Biochemist: The target is a MarR family DNA-binding transcriptional regulator from Ferrimonas.

Target sequence: MALERHITRRWRELPQDAGMALSYGEYDYLQTLAELGSVRLSDLALEMRVSKPTASSMVKRLQAKGLLQRNACPEDGRASLLSLSESGRTLLNRDGETYARFVGELLAGLTEPEHQQLATLLQRMVQQSQSGQR

Starting minibinder: SDEEEIRILGKLIRMVRALIKAVKRLMEERGSPSEALKDLLKAAEELYRALRGDYEKVARRIEEAQ

Co-folded model of the target and the binder:
Amino acid sequence: MALERHITRRWRELPQDAGMALSYGEYDYLQTLAELGSVRLSDLALEMRVSKPTASSMVKRLQAKGLLQRNACPEDGRASLLSLSESGRTLLNRDGETYARFVGELLAGLTEPEHQQLATLLQRMVQQSQSGQR
Amino acid sequence: SDEEEIRILGKLIRMVRALIKAVKRLMEERGSPSEALKDLLKAAEELYRALRGDYEKVARRIEEAQ
């Protein structure tokens, strides 16, 4: 079937990491920081609803990856503010793009009725997830 | 375990986000999105929100256990 061969050819062109360089936990911190801007660690921990030690551990990891930066707080030189680095913003915007491109090509190969069938199936999955997790 | 569940949920959420990006891009490329694509986008966004809710519940359980 032509779809099967198309998927196989595109798979060989897909990077081995499949374009997802971030875990969801890492993504969640970066996205939250993008929304908050420049904030103290305590403010980030409060927004993420985690302890300061937990937030500090993730921040150190993300900073080691070059995705966050610290700047001195103008109001208190001993305090520091966290913000996305340029690399962090770029990575956040491009995260999952290789998978999205791959999925997009598959979707483009489907008909309009098949798009509708997929929408219906996803709606059923949402209903099952909600009823099974309450 | 809650740790396994949160890893799995995280991967699913990321995959559904990639699906949402793919649908939006296809709609942009075609210029006049069909109703089927609009329905697909809506369904994918609903799934994303449901999975995020589950992730947050499990994450709170893990944090509270520490």
């Amino acid at each position: 079937m032509a779809l099967e061969r198309h998927i196989t050819r595109r798979w060989r062109e897909l990077p081995q990491d499949a374009g997802m360089a971030l875990s969801y936990g890492e993504y969640d911190y970066l996205q939250t920081l993008a929304e908050l801007g420049s904030v103290r660690l305590s403010d980030l921990a409060l927004e993420m609803r985690v302890s300061k030690p937990t937030a500090s551990s993730m921040v150190k990891r993300l900073q080691a990856k070059g995705l966050l930066q610290r700047n001195a707080c103008p109001e208190d030189g001993r305090a520091s503010l966290l913000s996305l680095s340029e690399s962090g913003r770029t990575l956040l915007n491009r995260d999952g793009e290789t998978y999205a491109r791959f999925v997009g090509e598959l979707l483009a190969g489907l008909t309009e009725p098949e798009h509708q069938q997929l929408a219906t199936l996803l709606q059923r999955m949402v209903q099952q997830s909600q009823s099974g997790q309450r | 375990s809650d740790e396994e569940e949160i890893r799995i949920l995280g991967k699913l959420i990321r995959m559904v986000r990639a699906l949402i990006k793919a649908v939006k891009r296809l709609m942009e490329e075609r210029g006049s999105p069909s109703e089927a694509l609009k329905d697909l986008l809506k369904a994918a966004e609903e799934l994303y929100r449901a999975l995020r809710g589950d992730y947050e519940k499990v994450a709170r359980r893990i944090e509270e256990a520490q």

All structures and effects on binding here are computed predictions, not measurements.

What happens with K21->M/E46->D in the binder?

Structural biologist: The calculation favors this candidate, which becomes the baseline. On the binder's first helix, K21 hydrogen-bonds to the backbone of target D95 and touches A100. Methionine gives up that bond and lies against target G96 and A100, small residues that plausibly suit a nonpolar chain. On the second helix, D46 keeps the contact with target V126 and adds a hydrogen bond to Q123. Either mutation could be responsible.

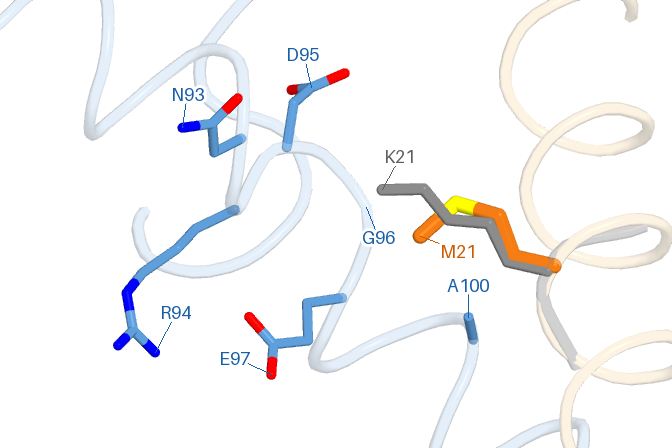
K21->M near target D95, G96, E97 and A100, with the old side chain gray, the new one orange and target residues blue. Here and below, any dashes link polar atoms that lie close in one sampled model; the discussion ignores those that don't recur across predictions.

Biochemist: What about adding E56->R?

Structural biologist: It is favored by the calculation and carried forward. The glutamate has no stable partner, whereas arginine forms salt bridges with target D28 and E47, hydrogen-bonds to T32 and the E47 backbone, and rests against M48. A long, positive side chain appears to complement this acidic patch.

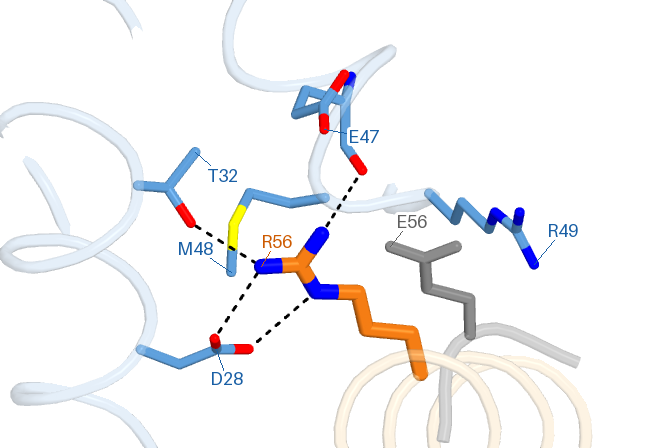
E56->R with target D28, T32, E47 and M48.

Biochemist: How does R14->Y/D46->E fare?

Structural biologist: The calculation disfavors it, so the baseline stands. Tyrosine reaches target G96, Y99 and the D95 backbone, but gives up arginine's salt bridge to D95 and contact with Y24. Restoring the binder's E46 removes the hydrogen bond to target Q123. The two effects cannot be separated.

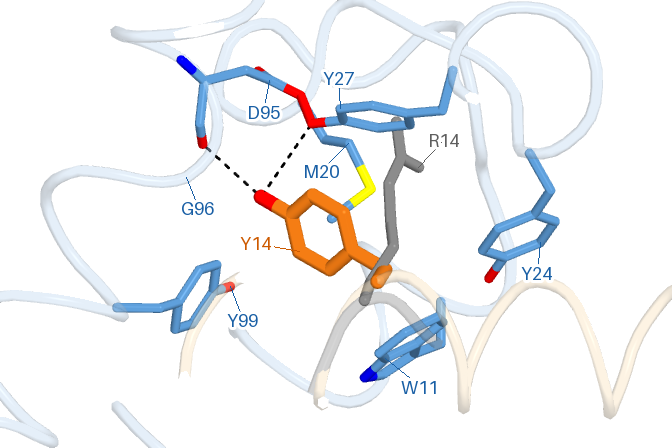
R14->Y among target M20, Y24, D95, G96 and Y99.

Biochemist: And A43->G?

Structural biologist: That is disfavored. Alanine's methyl group nestles against target A119, L122 and Q123, while glycine only grazes the surface. The likely cost is lost packing, perhaps along with glycine's tendency to loosen a helix.

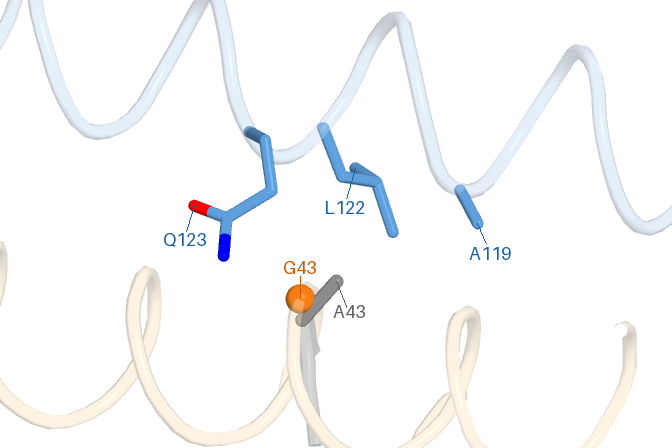
A43->G facing target A119, L122 and Q123.

Biochemist: What comes of I13->L/R14->N/R60->H?

Structural biologist: The calculation favors the combination, and all three enter the baseline. L13 stays against target Y24. N14 still touches target M20 and Y24, despite losing the salt bridge to D95. H60 settles against target R49, which the arginine only brushes, possibly because there is less positive charge to repel it. The binder's Y48 also gains packing and a hydrogen bond with target Y24. No single mutation can take the credit.

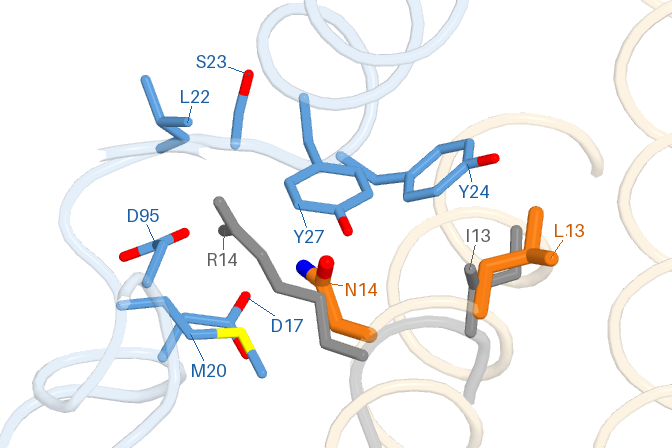
R14->N and I13->L near target M20, L22, Y24 and D95.

Biochemist: What does R25->Q do?

Structural biologist: The calculation is essentially indifferent, and R25 stays. Arginine touches target R101, putting two positive charges close together. Glutamine removes that repulsion but hardly reaches the target, so the benefit and the cost may cancel.

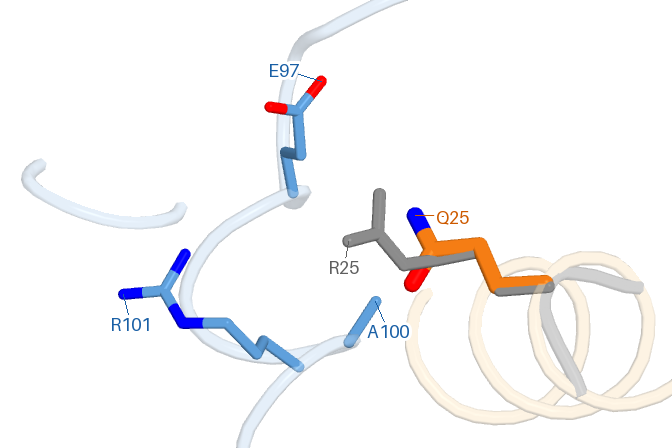
R25->Q beside target E97, A100 and R101.

Biochemist: How about A36->I/L40->F/D54->G?

Structural biologist: It is strongly disfavored by the calculation. I36 adds a contact with target E112, and F40 adds L107 and L122, but G54 loses the hydrogen bond to target S129. Nearby, the binder's L19, S34 and D39 lose interactions with target L107, E112 and Q116, respectively. The larger side chains may displace their neighbors, though a glycine within the helix could also be to blame.

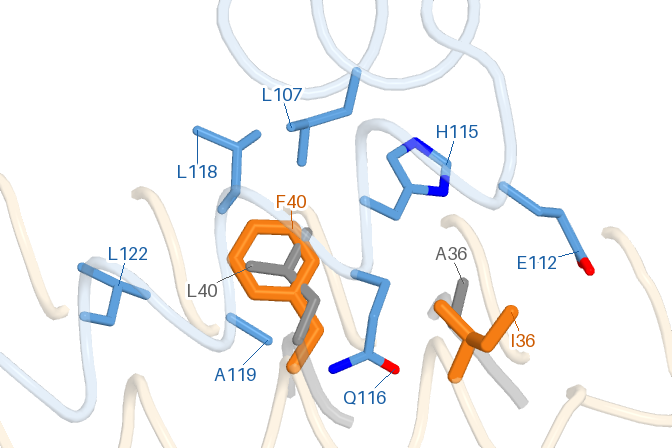
L40->F and A36->I with target L107, E112, H115, Q116, L118 and L122.

Biochemist: What is the outcome for D39->N/Y48->F?

Structural biologist: It is neither favored nor disfavored, so the baseline is unchanged. N39 hydrogen-bonds to target Q116 just as aspartate does. F48 keeps its ring against target Y24 while losing the hydroxyl's bonds to Y24 and Q31. This suggests that both the charge at binder position 39 and the hydroxyl at 48 are dispensable.

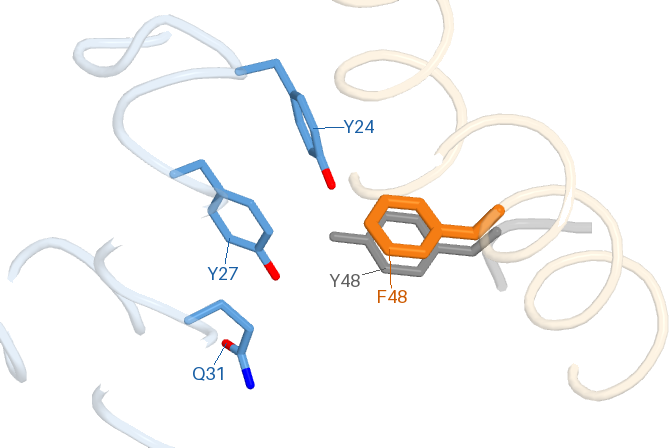
Y48->F near target Y24, Y27 and Q31.

Biochemist: And L13->F?

Structural biologist: The calculation disfavors it by a wide margin. Phenylalanine touches target Y27 as well as Y24, but the binder's N14 loses its contact with target Y24, and Y48 its hydrogen bond to that residue. Binder R17 also lets go of the target's D95 backbone. The ring seems to disturb the arrangement that leucine allows.

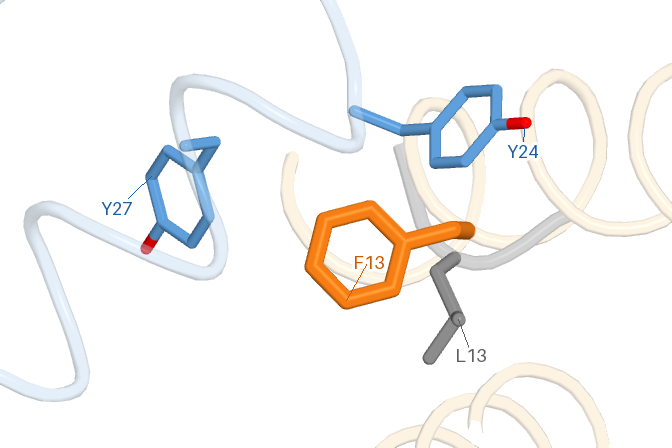
L13->F beside target Y24 and Y27.

Biochemist: What happens with Y48->I?

Structural biologist: This candidate is disfavored. Tyrosine engages target Y24 and Q31, while isoleucine makes no lasting contact. Since phenylalanine is tolerated here, the important feature is probably an aromatic ring that reaches target Y24.

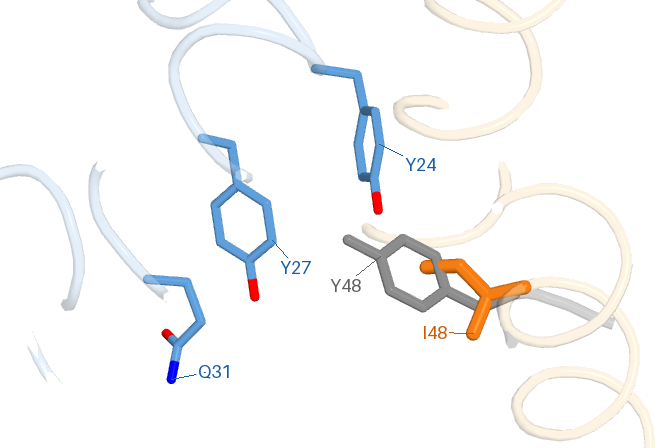
Y48->I with target Y24, Y27 and Q31.

Biochemist: Where does L40->M/R52->H land?

Structural biologist: The calculation disfavors the pair. M40 retains target L118 and A119 and adds L107 and H115. H52 engages target Y24, in place of arginine's salt bridges to D28 and E35 and hydrogen bonds to Q31 and T32. Losing that network is a plausible cause, although the methionine may contribute.

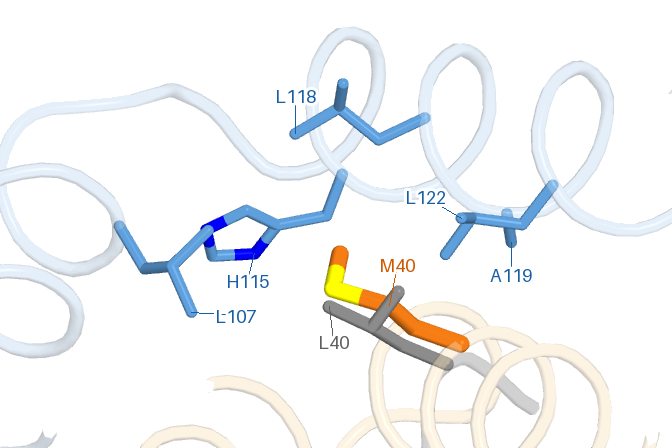
L40->M among target L107, H115, L118 and A119.

Biochemist: What about R17->L/A36->K?

Structural biologist: That is heavily disfavored. Leucine lies against target Y24 and Y27 but cannot replace arginine's salt bridge and backbone hydrogen bond with D95. K36 touches target E112, P113 and Q116, leaving H115, and the binder's S34 and D39 lose their partners. Both the missing charge pair and the added bulk at position 36 could matter.

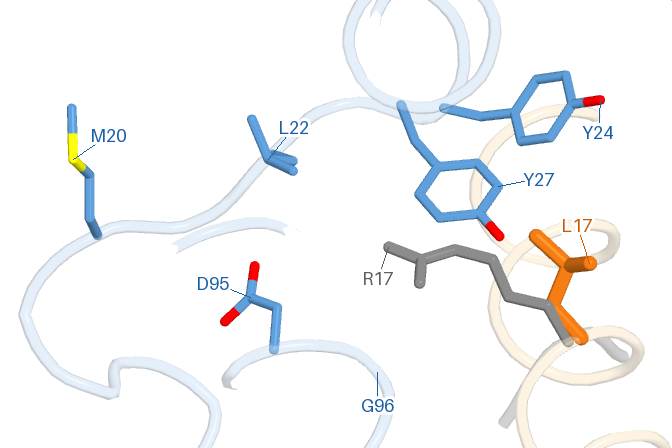
R17->L near target M20, Y24, Y27 and D95.

Biochemist: How does L13->G/N14->E/A36->G compare with the baseline?

Structural biologist: The calculation strongly disfavors it. G13 scarcely reaches target Y24, E14 keeps only target M20, and the binder's Y48 loses its hydrogen bonds to target Y24 and Q31. G36 trades packing against target H115 and Q116 for a backbone hydrogen bond to E112. Thinner coverage of target Y24 and two flexible glycines in the helices are both reasonable explanations.

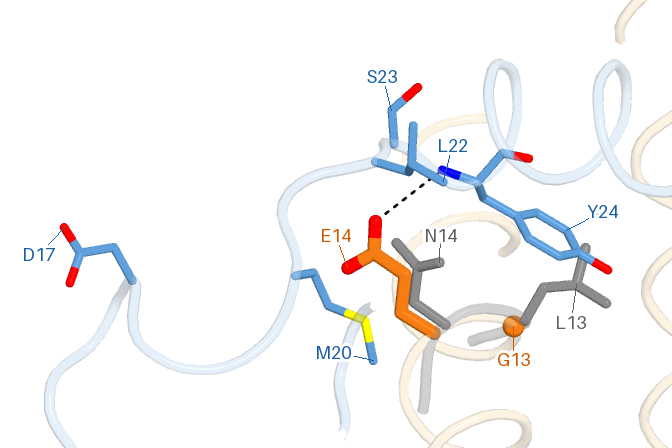
N14->E and L13->G with target D17, M20 and Y24.

Biochemist: And L13->F/R56->V?

Structural biologist: It is sharply disfavored. Valine loses all of arginine's contacts, including the salt bridges to target D28 and E47. F13 touches target Y24 and D28, and neighboring interactions with Y24 again drop away. Because L13->F alone is strongly disfavored, the valine's share is unclear.

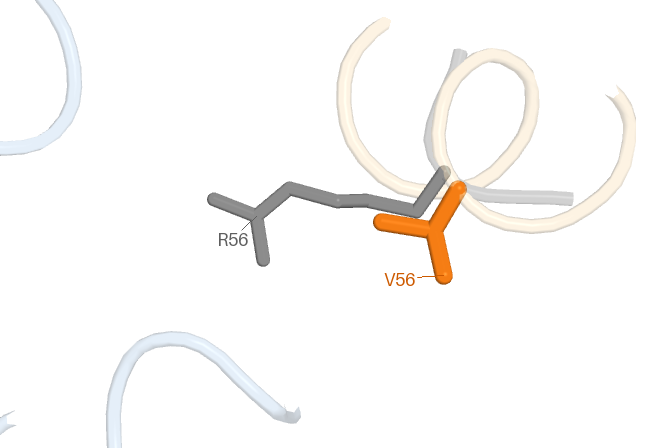
R56->V, with the old binder laid onto the new pose and no target residue near enough to draw.

Biochemist: What does R25->V/D46->Y give?

Structural biologist: A candidate the calculation disfavors. V25 no longer reaches target R101. Y46 stays on target V126 but hydrogen-bonds to Q130 instead of Q123, and the binder's A43 also loses target Q123. Glutamine at binder position 25 gives up most contact without penalty, which hints at the tyrosine, but valine is also a poorer helix former.

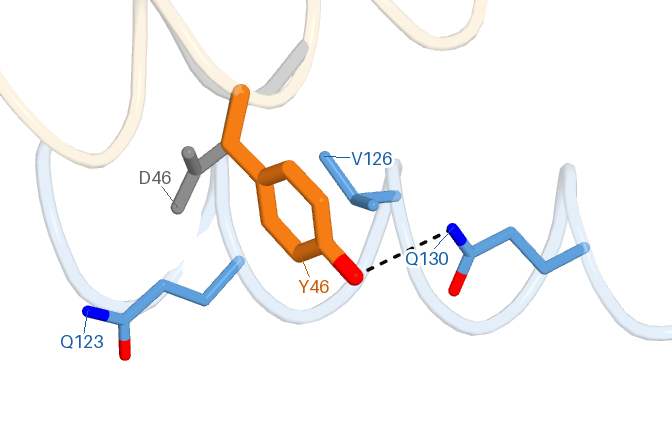
D46->Y beside target Q123, V126 and Q130.

Biochemist: How about N14->Y/S34->N/R56->Y?

Structural biologist: These are disfavored together. Y14 adds contacts with target Y27 and Y99, and N34 hydrogen-bonds to target E112, which serine simply touches. Y56 hydrogen-bonds to target D28 and meets M48 and V50, but forms no salt bridges. The binder's R17 also loses its bridge to target D95. The extra packing apparently fails to make up for the lost charge pairs.

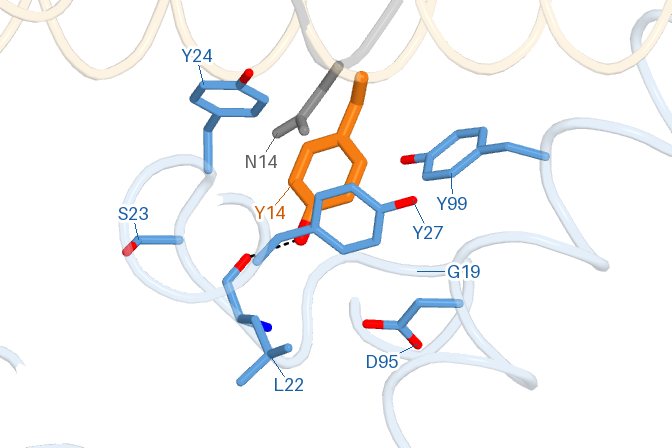
N14->Y among target L22, Y24, Y27, D95 and Y99.

Biochemist: What is the result of M21->I/R52->N?

Structural biologist: The calculation disfavors it. Methionine spans target D95, G96, E97 and A100, whereas isoleucine reaches only A100. N52 hydrogen-bonds to target Y24 and, like histidine there, abandons D28 and E35. The binder's R56 also loses its bridge to target E47. Reach may matter at both mutated positions, but neither is changed alone.

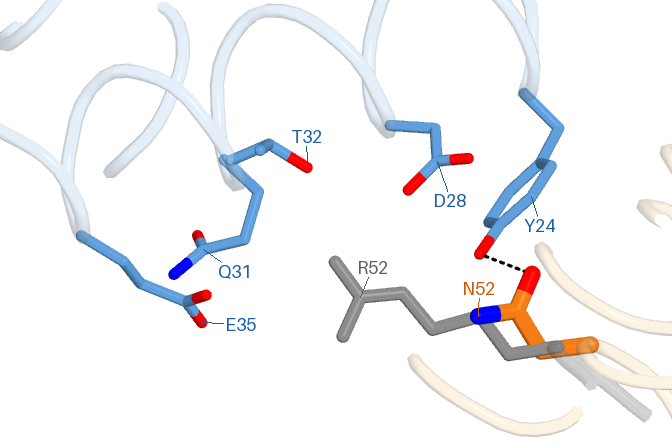
R52->N with target Y24, D28, Q31, T32 and E35.

Biochemist: And G10->F/D46->S?

Structural biologist: It is strongly disfavored by the calculation. Glycine only skims target Y24, while phenylalanine presses against target L14, Y24 and Y27. The binder's L13 and N14 both lose target Y24, suggesting that the new ring pushes them aside. S46 keeps target V126 but drops the hydrogen bond to Q123, which may add to the cost.

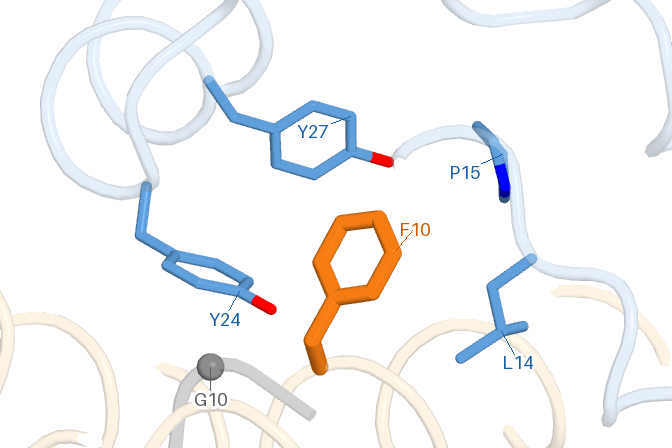
G10->F near target L14, P15, Y24 and Y27.

Biochemist: Which design comes out best overall?

Structural biologist: The one carrying I13->L/R14->N/K21->M/E46->D/E56->R/R60->H. The calculation strongly favors it over the start, and its interface is predicted with confidence.

Its sequence: SDEEEIRILGKLLNMVRALIMAVKRLMEERGSPSEALKDLLKAAEDLYRALRGDYRKVAHRIEEAQ

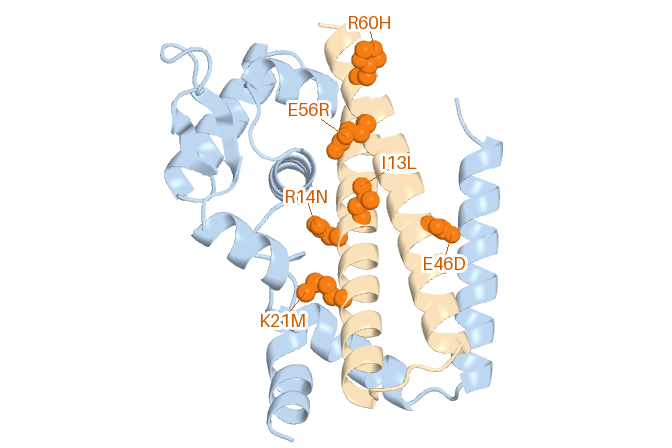
The whole final complex, with the target pale blue, the binder pale orange and side chains that differ from the start as orange spheres.

Biochemist: So what does this target want from a binder?

Structural biologist: The predictions favor long, positive side chains facing its acidic patches. Binder R56, opposite target D28 and E47, has the clearest support because it is introduced alone. R52 opposite target D28 and E35, and R17 opposite target D95, fit the pattern, though that evidence comes from combined mutations.

Around target Y24, the favored binder has an aliphatic residue at 13, a compact asparagine at 14, an aromatic ring at 48 and glycine at 10. Along the target's stretch from H115 to V126, it has alanines at 36 and 43, leucine at 40, and hydrogen-bonding side chains at 39 and 46 for target Q116 and Q123. Aspartate at 46, flexible methionine at 21 and histidine at 60 all arrive in favored combinations, so their individual worth is uncertain.

The predictions argue against phenylalanine at binder position 13, glycine at 43 and isoleucine at 48. Less directly, they discourage extra bulk at 10, 14, 36 and 40, further glycines in the helices, and replacing the salt-bridging arginines. A larger side chain often gains contacts here while its neighbors lose theirs, so each mutation needs judging across the whole interface.